# Reading a minibinder's interface with ferredoxin

The surface this binder covers, on a ferredoxin from Ignavibacteriota, is a patch of loops and short helical stretches. Its middle is largely nonpolar, made of proline, valine, alanine and cysteine, with a lysine and several acidic residues around the rim.

Target sequence: MPWIITRLCADCQDTACVKVCPVDCIYGLTVDDSNYRKQLFIHPEECINCAACEPECPWGAIFEDAATPEIFKEDIEINAKIFEAHPKEEFTTTPEPIKTHPSPEEIEENYKKWGYQK

Starting minibinder, 94 residues: GREERRRRYRIRRLIEADERALEILETSDDYDEELREMEREYRELAEESGPEDISDRIAANLARGIRDKLREGVAREKFIRALRRSIRDMREEL

The predicted pose of the binder on its target:
């Protein structure tokens, strides 16, 4: 399994990960669908497992599937299913950032929001 | 400052890896073998770099990942286009 973006990205979307993906496989959904959080997703079939994206996320939202925290295990399936649920035309590889350069306090607040202990 | 210099250094190393992969795909008659050699070279460097500096491991993974996808039948041109964009975007971060 490739790398995935967890709900730690929800409503944060720094987008630095997009800039370092050598194969442009990190996407934002461009249409509204309440079944999916507003975050970025890595296409599991396009990802080449280079790990370049992981250190770029200030929110710490990106994990290899095998290292994904137990509380976020559902996010592995969600990252794959969104690409089955929507045609490629409904995705962009140039998503708009939402919250860039978060402070340590903002990062901790986001962790608490999702019950995550790093 | 020091943090900014480390960030710029890492970005330059990632650009170099992307540029090498791009040149291989654009110009090499035997890109499969050259990507394998790129992976080998960077994997050896990564063993010497230690766990904090992951740039060489990323470069090795890049070469291996592109090679694997090409062997699976993904069009070479997709990677050429994506690498060009990646390089441009990273240069804008410098």
């Amino acid at each position: 399994m490739p790398w995935i973006i967890t709900r730690l990205c929800a409503d944060c979307q720094d987008t630095a990960c997009v800039k370092v993906c050598p194969v442009d496989c990190i996407y934002g959904l461009t249409v509204d669908d309440s079944n999916y959080r507003k975050q970025l997703f890595i296409h599991p079939e396009e990802c080449i497992n280079c790990a370049a994206c992981e250190p770029e996320c200030p929110w710490g939202a990106i994990f290899e599937d095998a290292a994904t925290p137990e509380i976020f295990k559902e996010d592995i399936e969600i990252n794959a299913k969104i690409f089955e649920a929507h045609p490629k035309e409904e995705f962009t590889t140039t998503p708009e950032p939402i919250k860039t350069h978060p402070s340590p306090e903002e990062i901790e607040e986001n962790y608490k929001k999702w019950g995550y202990q790093k | 400052g020091r943090e900014e210099r480390r960030r710029r250094y890492r970005i330059r190393r990632l650009i170099e890896a992307d540029e090498r992969a791009l040149e291989i795909l654009e110009t090499s008659d035997d890109y499969d073998e050259e990507l394998r050699e790129m992976e080998r070279e960077y994997r050896e460097l990564a063993e010497e770099s230690g766990p904090e500096d992951i740039s060489d491991r990323i470069a090795a993974n890049l070469a291996r990942g592109i090679r694997d996808k090409l062997r699976e039948g993904v069009a070479r041109e997709k990677f050429i286009r994506a690498l060009r964009r990646s390089i441009r975007d990273m240069r804008e971060e410098l």

The binder meets the patch with helices 1, 3 and 4. Each trial alters the baseline, meaning the best design so far, which is initially the starting sequence. All structures, and all gains or losses in binding, are computed estimates rather than measurements.

## Trial 1: F79K+R85Y

In helix 4, the binder's Phe79 rests on target Val23, while its Arg85 forms a salt bridge with target Asp24 and hydrogen bonds with target Thr93. It seems from the prediction that F79K+R85Y is unfavorable to binding. The variant has no reliable placement, so its contacts cannot be read. Putting a charge against valine could hurt, as could replacing the arginine.

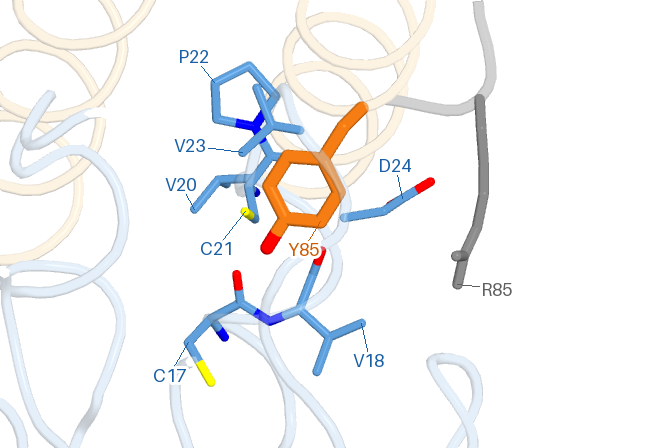
R85Y near target Val23 and Asp24, overlaid on the baseline pose, with the old side chain gray, the new one orange and target residues blue. Throughout, dashed lines are the polar contacts of just the one model drawn; the description keeps to bonds found in a majority of the models.

## Trial 2: K69Y+L83Y

Binder Lys69, in helix 3, lies against target Ile48 and hydrogen bonds to the backbone of target Glu45. Binder Leu83, in helix 4, only grazes target Pro22. The pair is predicted to weaken affinity, and no dependable pose emerges. Either rigid ring may fit poorly where a more flexible side chain sat.

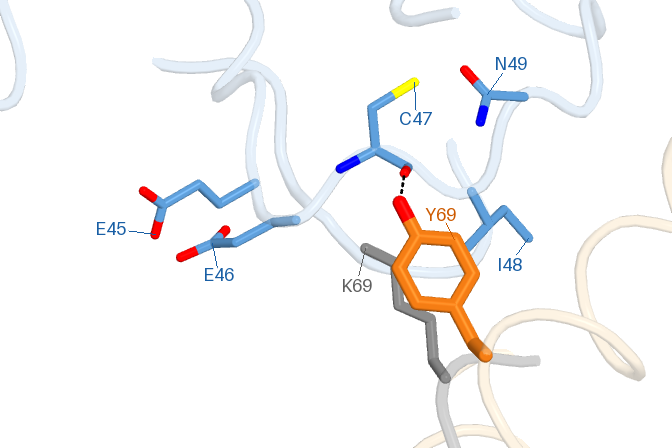
K69Y beside target Glu45, Glu46 and Ile48.

## Trial 3: G65Q+E93Q

The binder's Gly65 (helix 3) just brushes target Ile48, and its Glu93 (helix 4) makes a salt bridge with target Lys19. Relative to the baseline, G65Q+E93Q weakens the modelled association. The binding geometry becomes uncertain. Glutamine at 93 gives up the complementary charge, while at 65 it may need room that is not there.

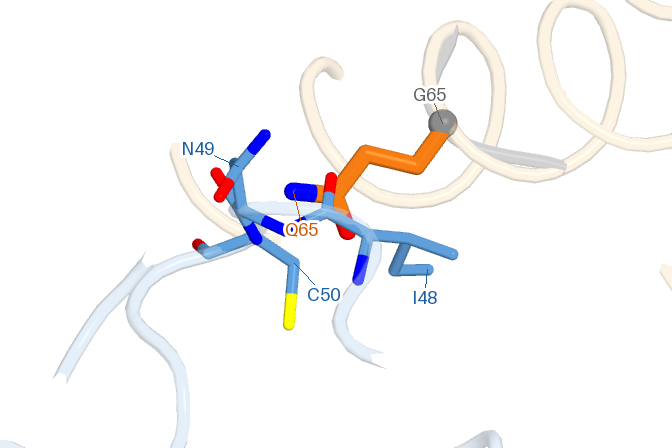
G65Q near target Ile48, Asn49 and Cys50, overlaid on the baseline pose.

## Trial 4: I58K+A82R

Binder Ile58 in helix 3 contacts target Ala52, and binder Ala82 in helix 4 contacts target Val23. Under I58K+A82R, predicted affinity goes down, with no trustworthy pose. Both substitutions bring long, charged side chains to nonpolar contacts, where shedding water would probably be costly.

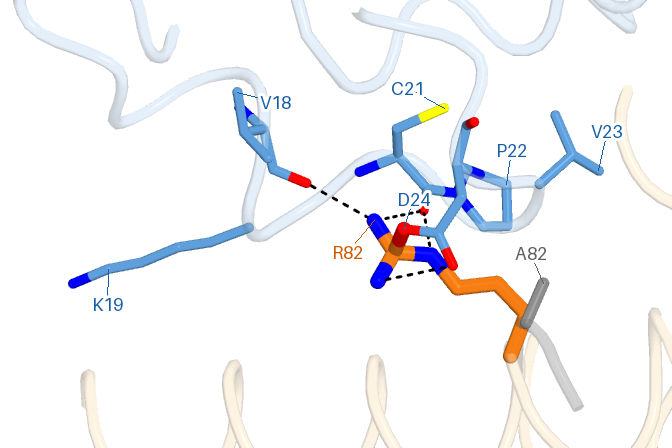
A82R near target Pro22, Val23 and Asp24.

## Trial 5: K69H+E93R

These substitutions replace the binder's Lys69, which touches target Glu45 and Ile48, and its Glu93, the partner of target Lys19. Carrying both, the binder is expected to interact more weakly than the baseline. Its position is unresolved. Arginine facing lysine would turn attraction into repulsion, though the histidine may also contribute.

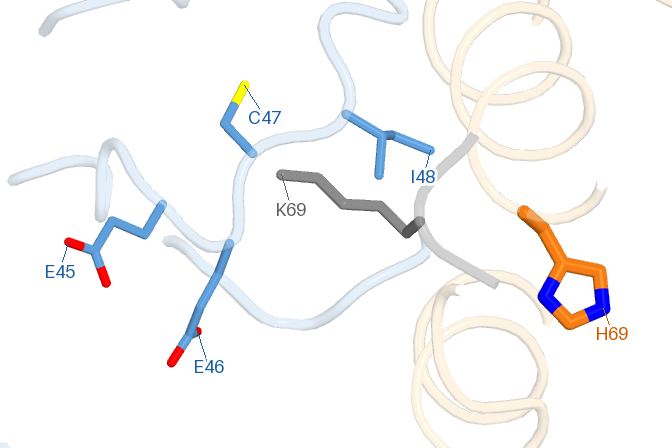
K69H near target Glu45 and Ile48, overlaid on the baseline pose.

## Trial 6: N61W+S86F

Binder Asn61, in helix 3, sits against target Cys50 and hydrogen bonds to its backbone. Binder Ser86, in helix 4, skims the target from Lys19 to Pro22. The pair appears unfavorable to binding in the prediction, and no clear arrangement results. Small polar residues close to the target's backbone may leave little space for aromatic replacements.

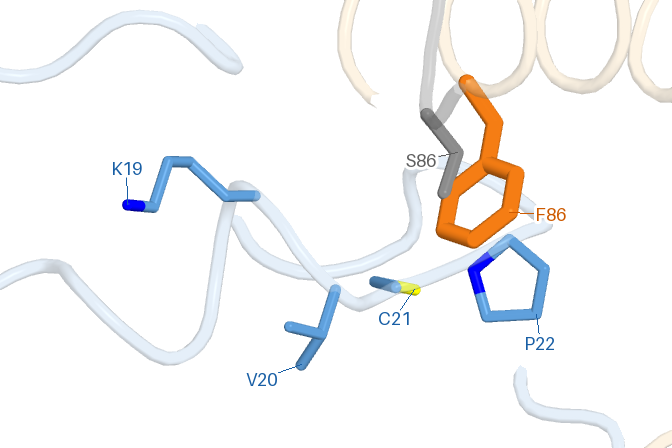
S86F beside target Lys19, Val20, Cys21 and Pro22.

## Trial 7: L62S

Binder Leu62, in helix 3, packs against the ring of target Pro22. This single substitution weakens computed affinity and leaves the pose in doubt. Serine is short and polar, so it probably cannot supply the hydrophobic cover that leucine gives the proline.

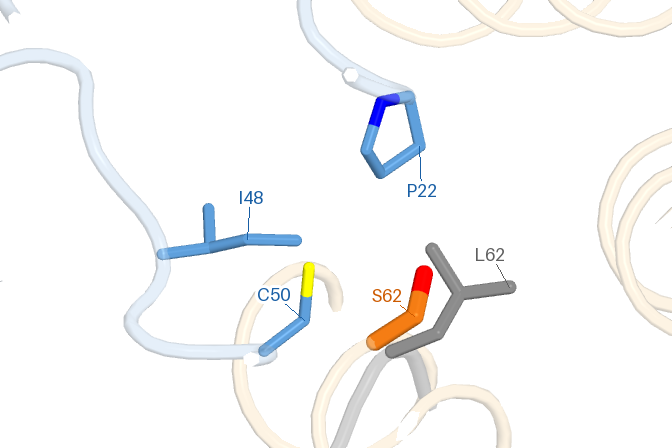
L62S near target Pro22, Ile48 and Cys50, overlaid on the baseline pose.

## Trial 8: R85Y

Here R85Y is tested alone, replacing the binder arginine that engages target Asp24 and Thr93. Relative to the baseline, it weakens the predicted association, again without a reliable pose. It could therefore account for the result of trial 1, leaving the effect of F79K unknown. The cause might be the lost polar contacts or an awkward fit for the ring.

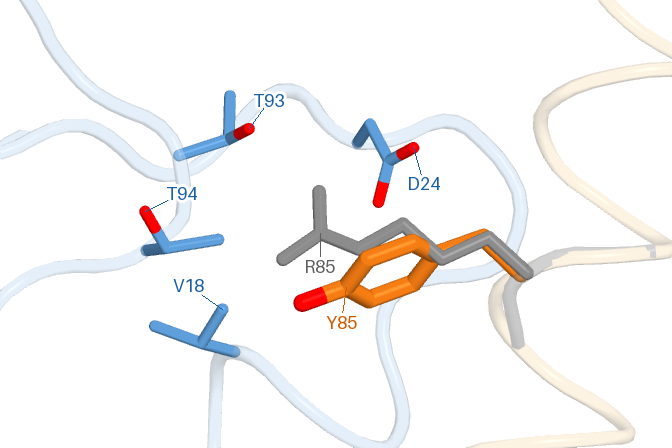
R85Y near target Asp24 and Thr93, overlaid on the baseline pose.

## Trial 9: L62I+R85Q

The binder's Leu62, on target Pro22, becomes its branched isomer, and its Arg85, bonded to target Asp24 and Thr93, becomes a neutral amide. Under L62I+R85Q, predicted affinity goes up sharply, and this variant becomes the baseline.

Binder Ile62 keeps Pro22 and also reaches target Cys50, whereas binder Gln85 has no persistent contact with the target. In helix 1, binder Arg7 gains a salt bridge to target Glu56, and binder Arg10 now rests on target Pro55 and hydrogen bonds to its backbone. The binder may be settling into a better seat, though neither substitution can be credited alone. The Arg85 contacts are evidently dispensable here, which suggests that tyrosine's shape was part of the trouble with R85Y.

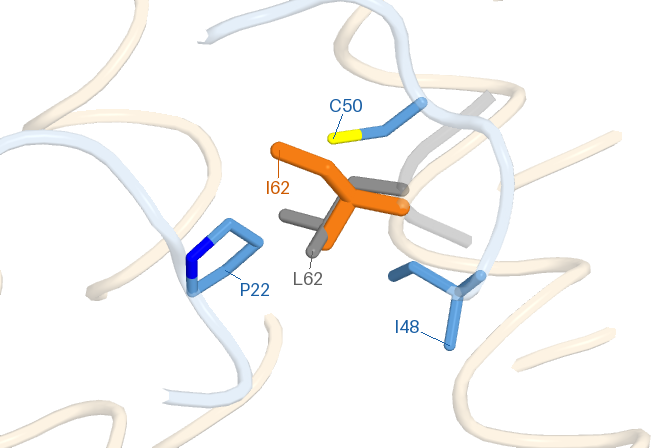
L62I beside target Pro22, Ile48 and Cys50.

## Trial 10: D18E+D89N

The binder's Asp18 (helix 1) lightly touches target Pro22, and its Asp89 (helix 4) lies against target Lys19. Carrying D18E+D89N, the binder forms a far weaker modelled interaction than the baseline, which is kept. Binder Glu18 now grazes target Ile48, and binder Asn89 grazes target Cys50 and Ala51. These different neighbors suggest that the whole binder has shifted, perhaps partly because a negative charge near Lys19 is gone.

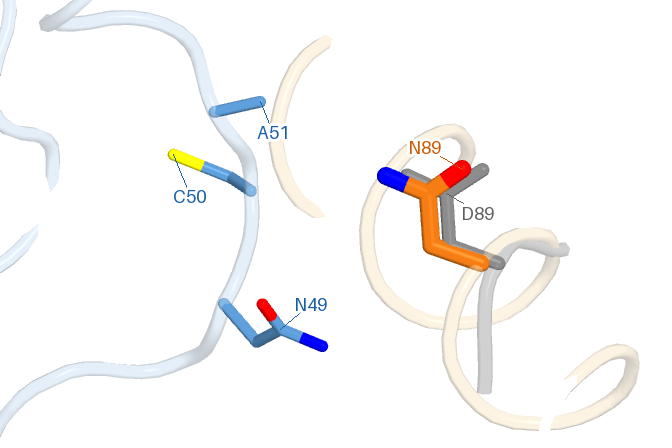
D89N near target Asn49, Cys50 and Ala51, with the previous binder overlaid on the new pose.

## Trial 11: N61V

Binder Asn61 still hydrogen bonds to the backbone of target Cys50. By the prediction, N61V seems strongly unfavorable to binding, and the complex has no well-defined pose. Valine is similar in size but its side chain cannot hydrogen bond, and it is less comfortable than most residues in a helix. The missing bond is a likely cause, and might also have mattered with tryptophan in trial 6.

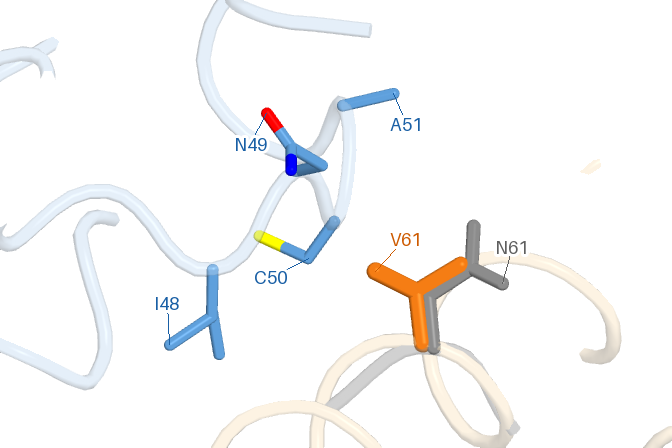
N61V near target Asn49, Cys50 and Ala51, overlaid on the baseline pose.

## Trial 12: I58Y+G65F

In this baseline, binder Ile58 covers target Ala51 and Ala52, while binder Gly65 makes only glancing contact with target Ile48. The pair greatly weakens predicted affinity, with no credible placement. Helix 3 may run too close to the target's loop to accept one or both aromatic rings.

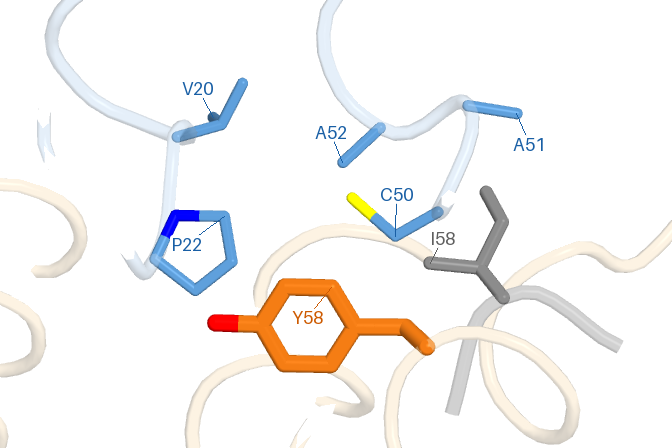
I58Y near target Cys50, Ala51 and Ala52.

## Trial 13: D18N+G65N

Both binder residues sit at the margin of contact, Asp18 by target Pro22 and Gly65 by target Ile48. Relative to the baseline, D18N+G65N severely weakens the computed association, and the pose is uncertain. Such faint contacts explain little. Every replacement of Gly65 has accompanied a loss, consistent with tight space, but each came with a second substitution.

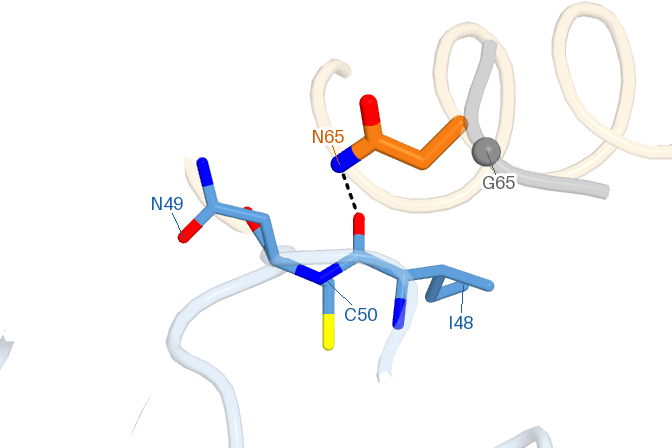
G65N beside target Ile48, Asn49 and Cys50.

## Trial 14: K69D

This substitution reverses the charge of binder Lys69, which touches target Ile48 and bonds to the backbone of target Glu45. Under K69D, predicted affinity goes up, and it joins L62I+R85Q in the baseline.

Binder Asp69 loses the hydrogen bond and only brushes target Glu46 and Ile48. The contacts do not explain the gain, especially with an acid now near the target's glutamates. A shorter side chain may suit this edge better than lysine, or the tyrosine and histidine tried earlier, but that is a guess.

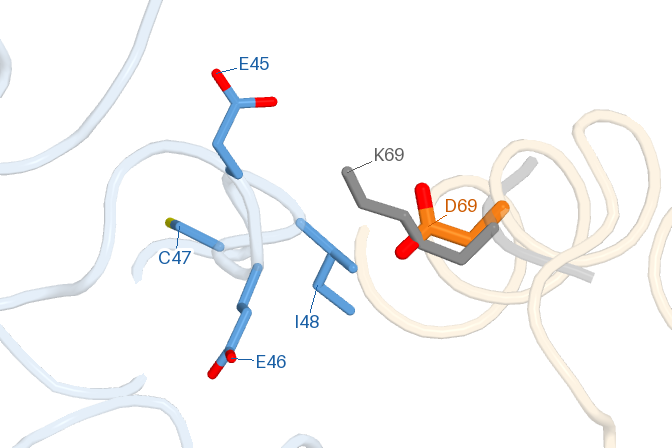
K69D beside target Glu45, Glu46 and Ile48.

## Trial 15: I66Q+A82L

The binder's Ile66 (helix 3) is just within reach of target Ile48, and its Ala82 sits on target Val23. Carrying I66Q+A82L, the binder is predicted to interact much more weakly than the baseline. No convincing pose is found. Leucine may overfill the alanine's space, or glutamine may disturb the binder's own hydrophobic packing.

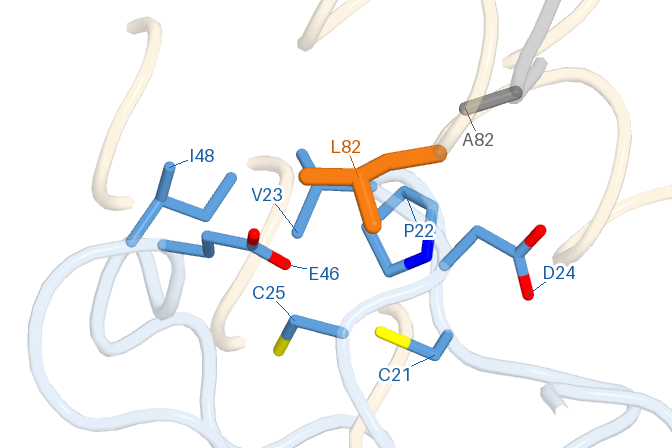
A82L near target Pro22, Val23 and Asp24, overlaid on the baseline pose.

## Trial 16: D89L

Binder Asp89 lies alongside target Lys19. It seems that D89L is highly unfavorable to predicted binding, and the binder's placement becomes unclear. Although Asp89 makes no defined salt bridge, its charge may still complement the lysine. That would also fit trial 10, which included a neutral asparagine here.

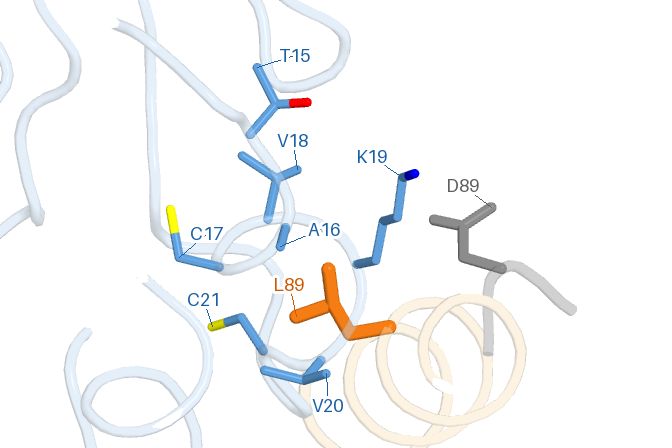
D89L near target Lys19 and Val20, overlaid on the baseline pose.

## Trial 17: L83F

Binder Leu83 by now packs firmly against target Pro22. L83F is computed to weaken affinity substantially, leaving no dependable pose. Aromatic rings often stack well on proline, but this space seems shaped for a smaller aliphatic residue. The tyrosine in trial 2 may have met the same limit.

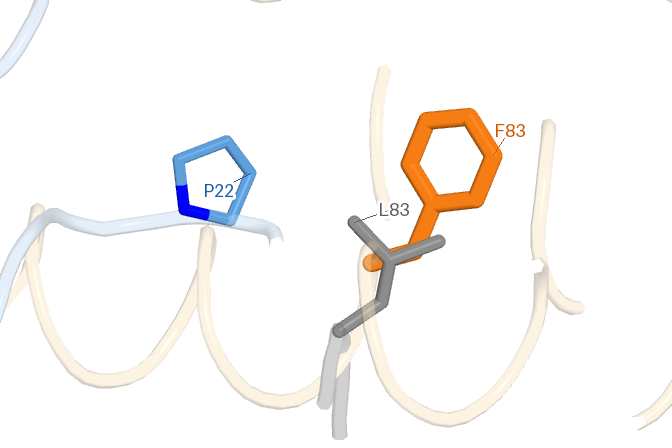
L83F beside target Pro22, overlaid on the baseline pose.

## Trial 18: A82I+E93R

The binder's Ala82 contacts target Val23, and its Glu93 pairs with target Lys19. Relative to the baseline, A82I+E93R greatly weakens the modelled association, with the geometry unresolved. Crowding at 82 and charge repulsion at 93 are both plausible and fit the earlier trials, but neither position has been tested alone.

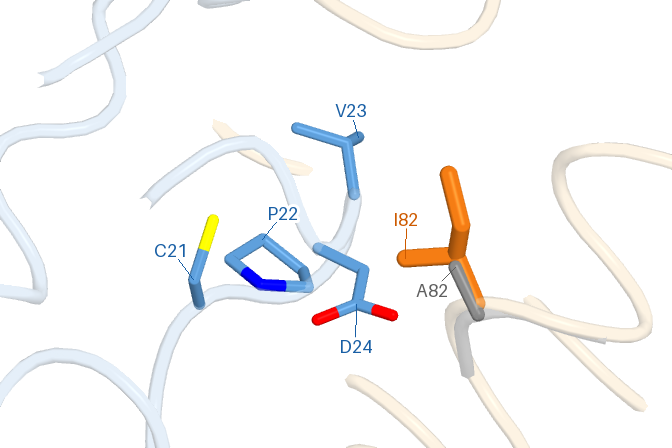
A82I near target Pro22, Val23 and Asp24, overlaid on the baseline pose.

## The resulting design

The best design is the one from trial 14, carrying L62I+K69D+R85Q. It is predicted to bind far better than the starting sequence, with a confidently modelled interface.

Final sequence: GREERRRRYRIRRLIEADERALEILETSDDYDEELREMEREYRELAEESGPEDISDRIAANIARGIRDDLREGVAREKFIRALRQSIRDMREEL

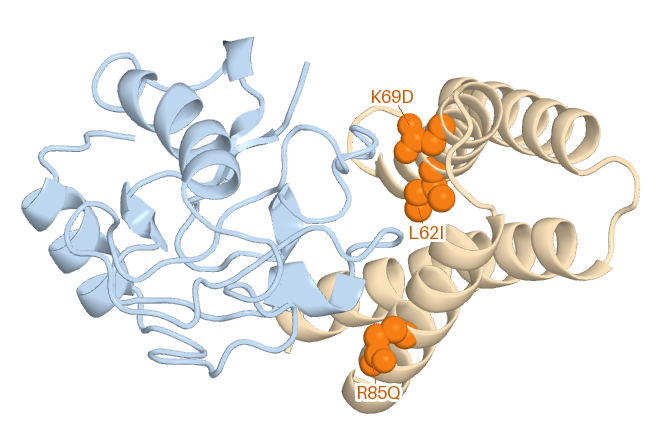
The final complex, with the target pale blue, the binder pale orange and the side chains that differ from the start as orange spheres.

## What this target wants from a binder

The predictions favor closely fitted hydrophobic side chains over the middle of the patch. Binder Ile62 and Leu83 cover target Pro22, with Ile62 also on target Cys50. Binder Phe79 and Ala82 meet target Val23, binder Leu14 and Met90 meet target Val20, and binder Ile58 spans target Ala51 and Ala52.

Polar groups secure the surroundings. Binder Asn61 and Ser86 hydrogen bond to the target backbone at Cys50 and Lys19, respectively. The binder's acidic Asp89 and Glu93 face target Lys19, while its Arg7 and Arg10 pair with target Glu56, although those arginines were never varied. Binder positions 69 and 85 need little direct contact, and the best design has aspartate and glutamine there.

Single substitutions argue against serine at binder position 62, valine at 61, phenylalanine at 83, tyrosine at 85 and leucine at 89. Paired substitutions suggest, less firmly, keeping Gly65 and Ala82 small, position 58 aliphatic and position 93 acidic. Overall, the predictions favor a snug nonpolar center and complementary charges at target Lys19 and Glu56, with no added bulk at the closest contacts.